The target was a response regulatory domain-containing protein from Rhodospirillales.

Target sequence (residues named without a prefix): MVIDDERTVLQALNLLLEMWGYRVVTAESEGEAVDRLSIAGETPHAILADYRLREGRTGVQAIDRIRAESGAEVPGVIITGDTSTEGLRDARARGLTVLQKPVLPPHLQAVLTKVLREQPAGTA

Starting antibody Fv (heavy chain H: and light chain L:, each numbered sequentially): VH: QITLKESGPTLVKPTQTLTLTCTFSGFDPDAQWVMDSWIRQPPGKALEWLALIDAEGATYNNPSLKSRLTVTKDTSKNQVVLTMTNMDPVDTATYYCARLDFLTLDSYWGQGTLVTVSS VL: DIQMTQSPSSLSTSVGDRVTITCRASQGISYDLAWYQQKPGKAPKLLIYEADNLASGVASRFSGSGSGTDFTFTISSLQPEDVATYFCQQLWRIPLTFGQGTKLEIK

Here is the predicted structure of the unmutated complex.
Amino acid sequence: MVIDDERTVLQALNLLLEMWGYRVVTAESEGEAVDRLSIAGETPHAILADYRLREGRTGVQAIDRIRAESGAEVPGVIITGDTSTEGLRDARARGLTVLQKPVLPPHLQAVLTKVLREQPAGTA
Amino acid sequence: QITLKESGPTLVKPTQTLTLTCTFSGFDPDAQWVMDSWIRQPPGKALEWLALIDAEGATYNNPSLKSRLTVTKDTSKNQVVLTMTNMDPVDTATYYCARLDFLTLDSYWGQGTLVTVSS
Amino acid sequence: DIQMTQSPSSLSTSVGDRVTITCRASQGISYDLAWYQQKPGKAPKLLIYEADNLASGVASRFSGSGSGTDFTFTISSLQPEDVATYFCQQLWRIPLTFGQGTKLEIK
Repeated sequence: MVIDDERTVLQALNLLLEMWGYRVVTAESEGEAVDRLSIAGETPHAILADYRLREGRTGVQAIDRIRAESGAEVPGVIITGDTSTEGLRDARARGLTVLQKPVLPPHLQAVLTKVLREQPAGTA
Repeated sequence: QITLKESGPTLVKPTQTLTLTCTFSGFDPDAQWVMDSWIRQPPGKALEWLALIDAEGATYNNPSLKSRLTVTKDTSKNQVVLTMTNMDPVDTATYYCARLDFLTLDSYWGQGTLVTVSS
Repeated sequence: DIQMTQSPSSLSTSVGDRVTITCRASQGISYDLAWYQQKPGKAPKLLIYEADNLASGVASRFSGSGSGTDFTFTISSLQPEDVATYFCQQLWRIPLTFGQGTKLEIK
């Protein structure tokens, strides 16, 4: 699952992640993410989310809601351009991996591989 | 100035192997958020996407042509190379290379090269 | 593979007229669609990305709309220099397929 309020970023990540062999669900908001996962009837193996979303919402909040609704501790990766320690602490307190912008494709791929490898079911 | 240029033979005999080179100028050689594609257009027909290669060198071929296509990248020469085996007259087309920038979604196209497959 | 079907295959109209071209995907592709202009003997030129965003340096008379499976490309007031073939391309799933094209001519 990829959550970012910028459609350009969603298109780029959707295609890049497909090229790496992942099955991708995209959303522009927390609400859209929940709706699309409900329709699919699946719990995502990982969530990749931008820290800043529309209307003061955060990627951390979106991950929290998906975890609550699925009943599972879905692994998450937060992407941020924010250098503040507050956003970083918030994500790390939730056990989320943080990637600071600019994100390089090899680093993103390595993080996703590690996060998914730690799953009991172990899928790409 | 940002340019792409296709180079290679314009006439190939049936069963021969085609090799085309795309040379990039005016691009950042260390760009990591790019995808380079080969596309062809038979005379008077639609564009057909052939293959792509990402900045890391991973390749993805059109399944209908998968066994015939090889794409390689030489970052030191700023080049992408298409190899297509067992050419047939139906493969006669203008061949284009293109770069997609993932950050801006801008695309840059070469001028194309017409390849004729004829005995 | 995702098939892209354009309509009409050709169109002849007058300078100043509104032109509408449609593209339909065989399955949902979200907003991941581009529109290109191709003049004879030239490479395609990107006009619209993400279904409705105008590419840099492209005239404002060009626009796009739609999402999912049904997409529309519009020229608000046709100019003589707009005579070309127009293609859509989906960027949702590999292979990144194109529509068959719409040839636009002036009466």

All structures and effects on binding described here were computed by a prediction model, not measured in a laboratory.

## Round 1: L:Trp92

The edit was lysine in place of L:Trp92 in CDR-L3, where tryptophan lay against Asn14 and hydrogen-bonded to it through the backbone. The lysine was worth a look, because it improved predicted binding, and this variant became the parent, the base for further edits. L:Lys92 kept both Asn14 contacts and added a hydrogen bond to Thr26, while L:Arg93 bonded to the Val24 backbone and L:Ile94 settled against Glu18. A flexible polar side chain probably suited this polar patch better than a rigid ring.

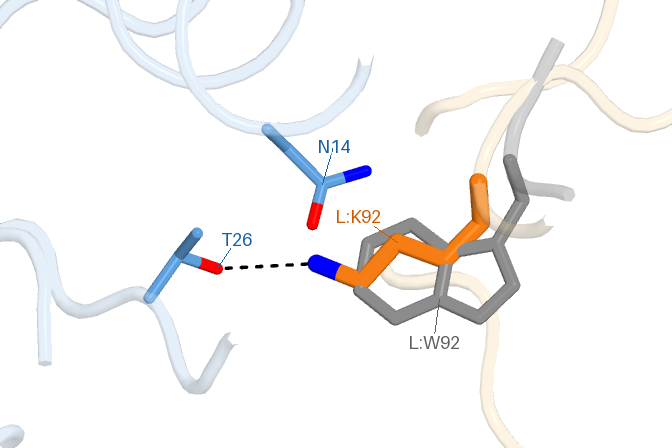
Lysine in place of L:Trp92 near Asn14 and Thr26, with the old side chain gray, the new one orange and target residues blue. Throughout, dashed lines are the polar contacts of just the one model drawn; the description keeps to bonds found in a majority of the models.

## Round 2: H:Tyr60

Arginine went in place of H:Tyr60 in CDR-H2. The tyrosine had touched Met19 in the starting design but had no stable contact in the parent. With arginine, predicted binding improved, and the edit was kept. H:Arg60 lay along Met19 and hydrogen-bonded to its backbone, probably helped by a long stem ending in hydrogen-bond donors.

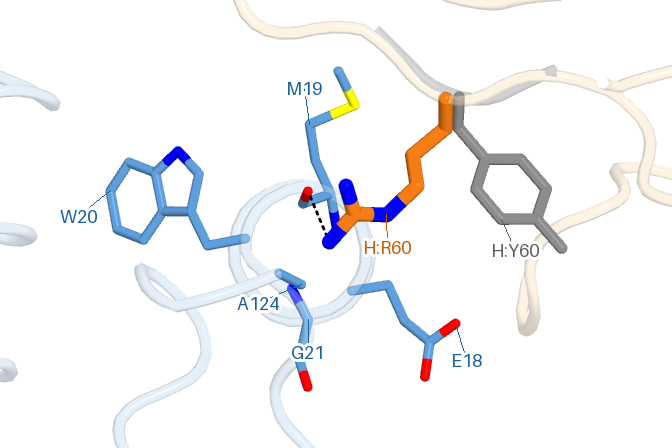
Arginine in place of H:Tyr60, with Glu18, Met19, Trp20 and Gly21.

## Round 3: H:Gln32

This round put tyrosine in place of H:Gln32, a CDR-H1 residue resting on Pro105. The edit appeared inconsequential for predicted binding and was not kept. The ring covered both Pro105 and Pro106, and H:Met35 reached Leu16. Aromatic rings often stack well on proline, but the added contact brought no evident benefit here.

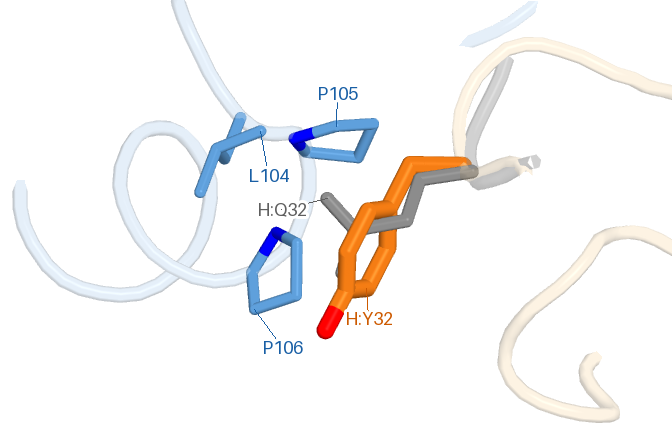
Tyrosine in place of H:Gln32, with Leu104, Pro105 and Pro106.

## Round 4: L:Asp52

Serine went in place of L:Asp52 in CDR-L2, which formed a salt bridge with Arg7. The computed binding verdict was steady, and the parent stayed. Serine made no lasting contact and L:Glu50 lost a backbone hydrogen bond to Arg7, but L:Tyr31 gained a hydrogen bond to that arginine, which may have compensated.

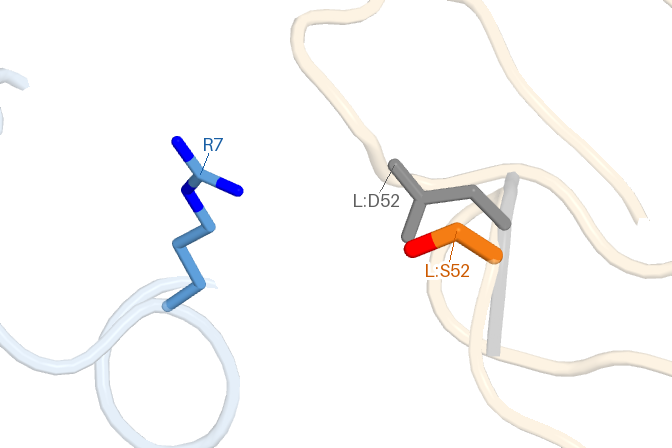
Serine in place of L:Asp52, with Arg7.

## Round 5: L:Asp32

The edit was phenylalanine in place of L:Asp32, which sat against Gln11 from CDR-L1. It did not move predicted binding and was set aside. The ring spread over Leu10, Gln11, Asn14 and Thr26, and H:Met35 reached Leu16. Nearby, L:Lys92 gave up Thr26 and took over hydrogen bonding to Asn14 and the Val24 backbone from L:Arg93. This reshuffling may have cancelled any gain from packing.

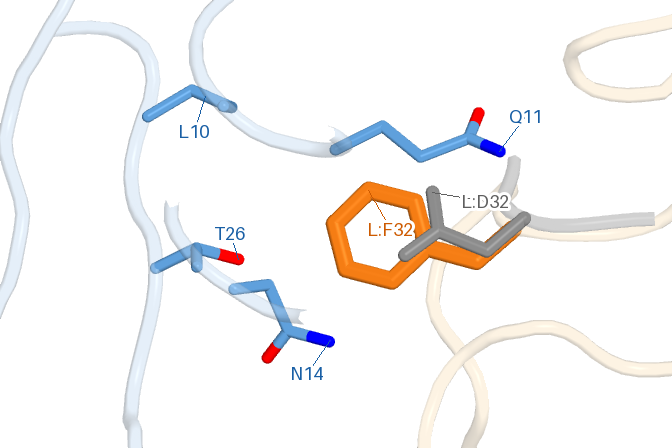
Phenylalanine in place of L:Asp32, with Leu10, Gln11, Asn14 and Thr26.

## Round 6: H:Leu52 and H:Arg60

Two CDR-H2 edits came together: aspartate in place of H:Leu52 and tyrosine in place of H:Arg60. Both old residues touched Met19, and the arginine also bonded to its backbone. With the pair, predicted binding weakened sharply, and neither was kept.

Neither new residue held on to the target. The hydrogen bonds from L:Arg93 to Asn14 and from the L:Ile94 backbone to Glu18 also disappeared. Undoing round 2 presumably explained part of the loss, and a charge beside the nonpolar Met19 probably added to it.

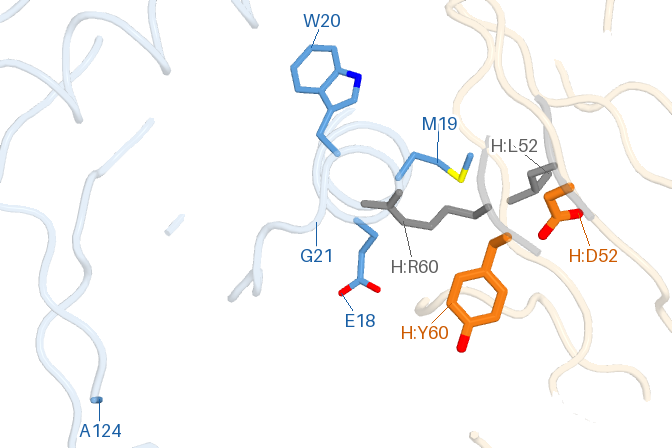
Aspartate in place of H:Leu52 and tyrosine in place of H:Arg60, with Glu18, Met19, Trp20 and Gly21.

## Round 7: H:Phe102 and L:Leu96

This round combined isoleucine in place of H:Phe102 in CDR-H3 with tyrosine in place of L:Leu96 in CDR-L3. The phenylalanine contacted Ala12 and Leu15, while the leucine only grazed Leu15. The pair appeared neutral for modelled binding, so the parent stood.

Both new residues met Leu15, and the isoleucine also touched Ala12 and Leu16. H:Met35 and H:Leu100 gained packing on the same helix, and L:Glu50 formed a salt bridge with Arg7. However, H:Trp33 lost Leu13 and its bond to the Val103 backbone, and L:Ile94 lost Met19, so gains and losses plausibly balanced.

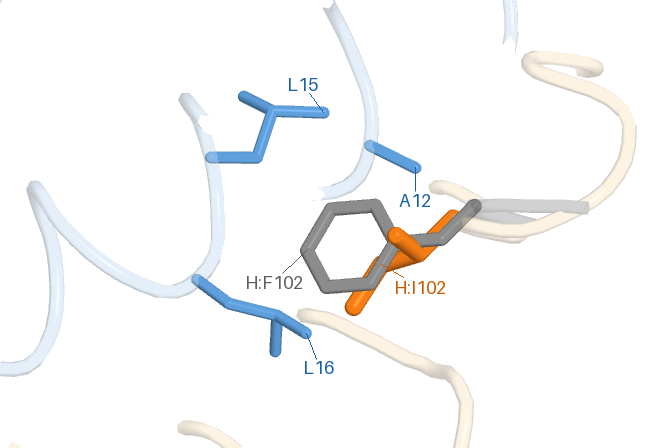
Isoleucine in place of H:Phe102, with Ala12, Leu15 and Leu16.

## Round 8: L:Ser30

Tyrosine went in place of L:Ser30, a CDR-L1 residue with no consistent target contact. The verdict on predicted binding was no change, and the edit was dropped. The ring reached Thr26 and Arg36, and L:Lys92 gained a hydrogen bond to Asn14, while L:Glu50 lost its backbone bond to Arg7. The exchange seemed to bring little overall.

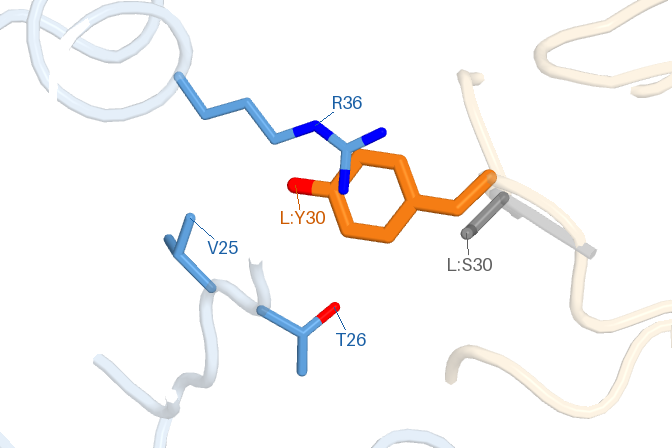
Tyrosine in place of L:Ser30, with Val25, Thr26 and Arg36.

## Round 9: H:Leu103

The edit was valine in place of H:Leu103 in CDR-H3, which only brushed Thr8. It left predicted binding where it was and was not carried forward. The shorter valine had no regular partner on the target, suggesting that the leucine's contact had contributed little.

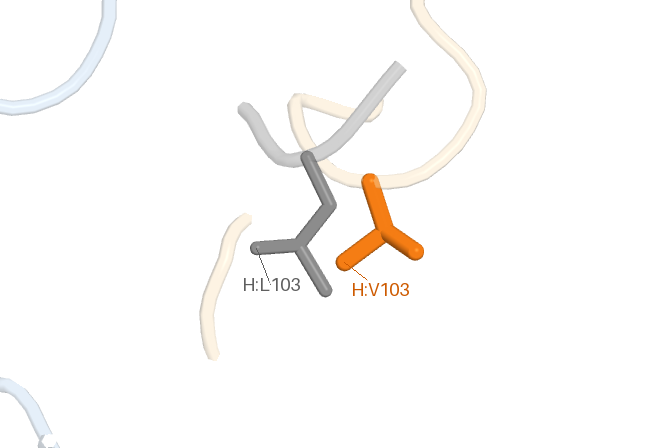
Valine in place of H:Leu103, with no target residue close enough to draw.

## Round 10: H:Met35 and L:Ser30

Leucine in place of H:Met35 in CDR-H1 came with aspartate in place of L:Ser30 in CDR-L1. The methionine lay against Leu15 and Met19, and the serine had no stable partner. With these edits, predicted binding improved, and both entered the parent.

H:Leu35 retained only Met19, while L:Asp30 formed a salt bridge with Arg36. H:Asp54 gained a hydrogen bond to Trp20, and L:Glu50 lost its backbone bond to Arg7. Either the charge pairing or a better fit around Met19 and Trp20 could have been responsible, since neither edit was tried alone.

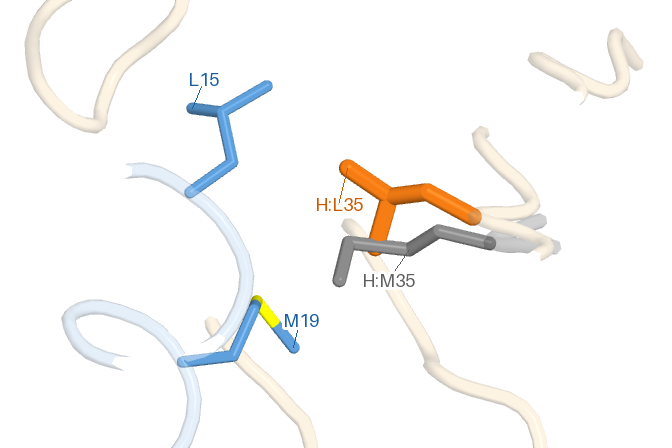
Leucine in place of H:Met35, with Leu15 and Met19.

## Round 11: H:Glu56 and H:Phe102

The edits were leucine in place of H:Glu56 in CDR-H2 and leucine in place of H:Phe102 in CDR-H3. The glutamate touched Pro106, and the phenylalanine Ala12 and Leu15. The pair appeared beneficial to predicted binding and was carried forward.

H:Leu56 nestled among Trp20, Pro105, Pro106 and Gln109. H:Leu102 kept only Ala12, while H:Leu35 picked up Leu15 and H:Asp54 met Leu16. Leucine plausibly suited the largely nonpolar tryptophan and proline patch better than a carboxylate, though the credit could not be divided between the edits.

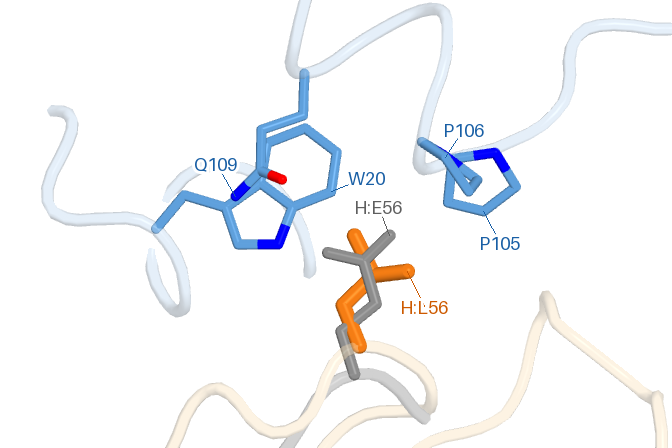
Leucine in place of H:Glu56, with Trp20, Pro105, Pro106 and Gln109.

## Round 12: H:Ala58

Phenylalanine went in place of H:Ala58, a CDR-H2 residue in faint contact with Met19 and Trp20. The modelled binding verdict was steady, and alanine stayed. The ring leaned on Trp20 and Gln109, perhaps adding little because H:Leu56 already covered both.

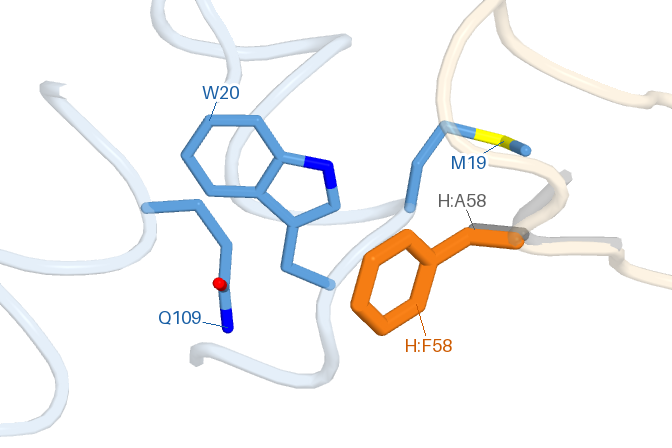
Phenylalanine in place of H:Ala58, with Met19, Trp20 and Gln109.

## Round 13: L:Asn53

This round put glutamine in place of L:Asn53, which skimmed Arg7 from CDR-L2. The edit did not shift predicted binding and was not retained. The longer amide still only skimmed Arg7, consistent with a peripheral position.

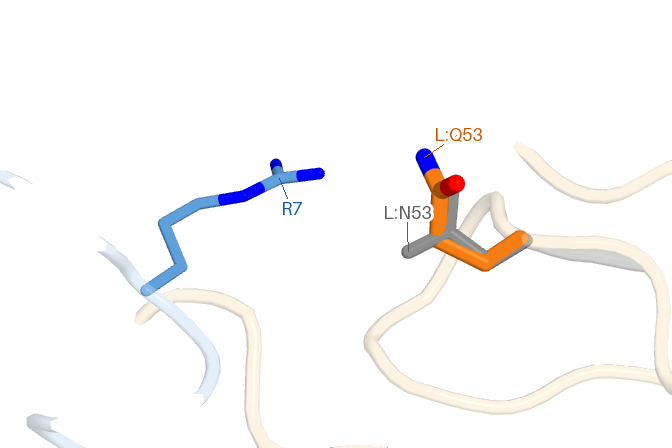
Glutamine in place of L:Asn53, with Arg7.

## Round 14: H:Leu102

The edit was tryptophan in place of H:Leu102, the CDR-H3 residue resting on Ala12. With tryptophan, predicted binding weakened, and leucine stayed. The indole touched Ala12, Leu15 and Leu16, and H:Trp33 also reached Ala12, but H:Leu35 lost Leu15 and H:Leu56 lost Gln109. The bulky ring may have made its contacts at the expense of the surrounding fit.

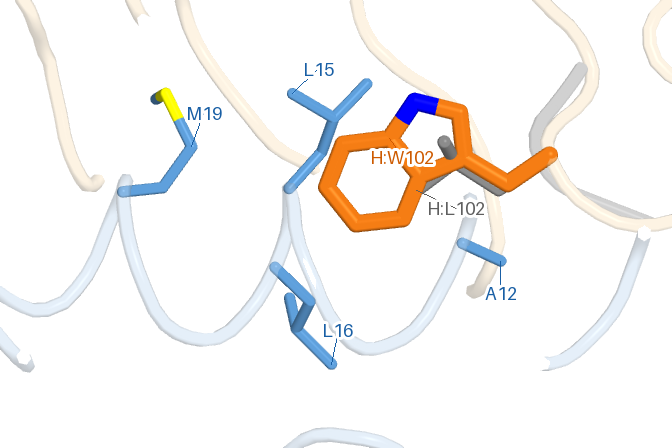
Tryptophan in place of H:Leu102, with Ala12, Leu15, Leu16 and Met19.

## Round 15: H:Leu103

Tyrosine went in place of H:Leu103 in CDR-H3, still in marginal contact with Thr8. The edit appeared inconsequential for computed binding, and the parent was unchanged. Tyrosine hardly engaged Thr8 either, so this side chain probably lay mostly outside the interface.

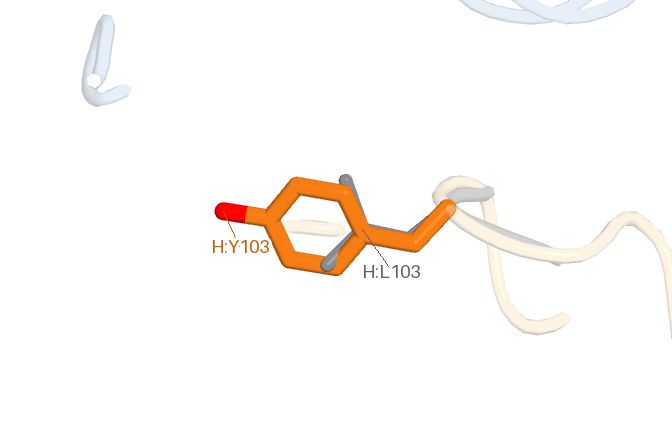
Tyrosine in place of H:Leu103, with no target residue near enough to show.

## Round 16: H:Leu105 and L:Asn53

Phenylalanine in place of H:Leu105 in CDR-H3 was paired with serine in place of L:Asn53 in CDR-L2. The leucine sat against Thr8 and Gln11, and the asparagine grazed Arg7. The verdict on predicted binding was steady, and neither was kept. The ring held Thr8 and Gln11 and extended to Ala12 and Leu15, while serine made no lasting contact. The contacts did not explain why wider coverage brought no gain.

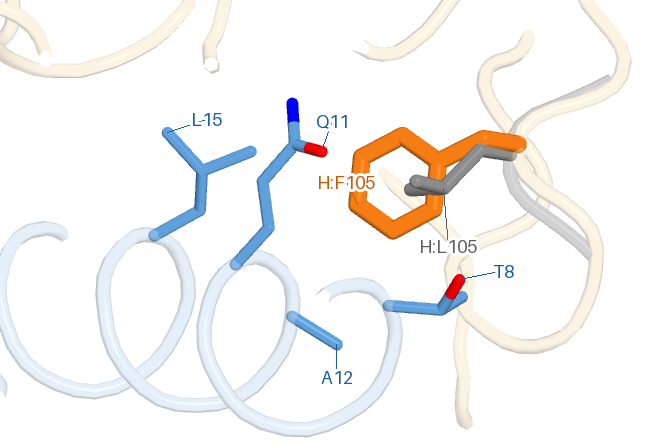
Phenylalanine in place of H:Leu105, with Thr8, Gln11, Ala12 and Leu15.

## Round 17: H:Asp54 and H:Leu102

The edits were asparagine in place of H:Asp54 in CDR-H2 and lysine in place of H:Leu102 in CDR-H3. The aspartate touched Leu16 and hydrogen-bonded to Trp20, and the leucine touched Ala12. The pair was worth a look, because it severely impaired predicted binding, and the parent was retained.

The variant could not be placed reliably on the target, so its contacts were unknown. A lysine charge against the nonpolar helix face was a plausible cause, but a disturbed bond to Trp20 could also have mattered.

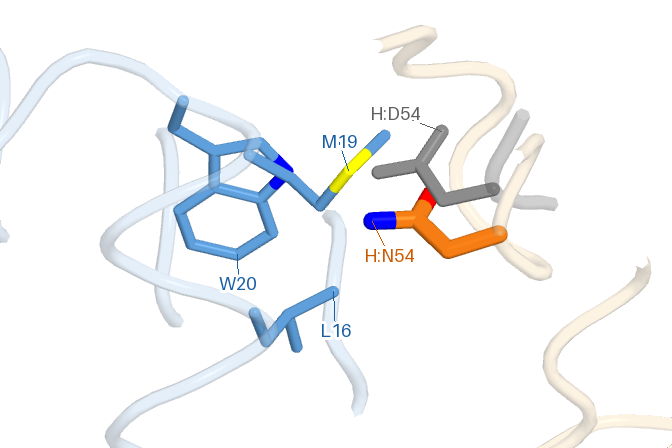
Asparagine in place of H:Asp54, laid onto the parent's pose, with Leu16, Met19 and Trp20.

## The best design and what the predictions favored

The round 11 variant ranked best, with a confidently modelled interface and far better predicted binding than the start. It carried H:Leu35, H:Leu56, H:Arg60, H:Leu102, L:Asp30 and L:Lys92.

Final sequence: VH: QITLKESGPTLVKPTQTLTLTCTFSGFDPDAQWVLDSWIRQPPGKALEWLALIDALGATRNNPSLKSRLTVTKDTSKNQVVLTMTNMDPVDTATYYCARLDLLTLDSYWGQGTLVTVSS VL: DIQMTQSPSSLSTSVGDRVTITCRASQGIDYDLAWYQQKPGKAPKLLIYEADNLASGVASRFSGSGSGTDFTFTISSLQPEDVATYFCQQLKRIPLTFGQGTKLEIK

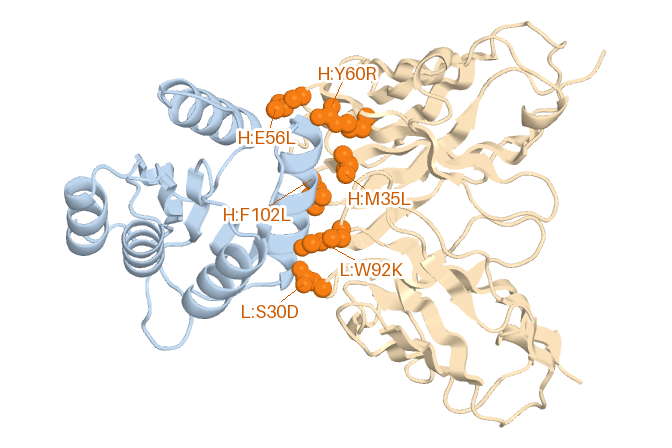
The final complex, with the target pale blue, the binder pale orange and side chains that differ from the start as orange spheres.

The predictions favored nonpolar heavy-chain side chains over the target's helix face and proline patch. Leucines at H:35, H:52 and H:102 together covered Ala12, Leu15 and Met19, and another at H:56 met Trp20, Pro105 and Pro106. H:Trp33, never edited, spanned Leu13, Leu16 and Pro105. Hydrogen bonds bordered this core, from H:Asp54 to Trp20 and from H:Arg60 to the backbone of Glu18 and Met19.

On the light chain they favored polar partners: lysine at L:92 for Thr26, alongside the unedited L:Arg93 at Asn14 and Glu18, and aspartate at L:30 facing Arg36. That aspartate and the leucines at H:35, H:56 and H:102 entered only through paired edits.

The predictions argued against tryptophan at H:102 and, on the evidence of paired edits, against a charge at H:52 or H:102. They were indifferent to the edits tried at H:103, L:52 and L:53, and aromatic rings at H:32, H:58, H:105, L:30, L:32 and L:96 added contact without improving predicted binding.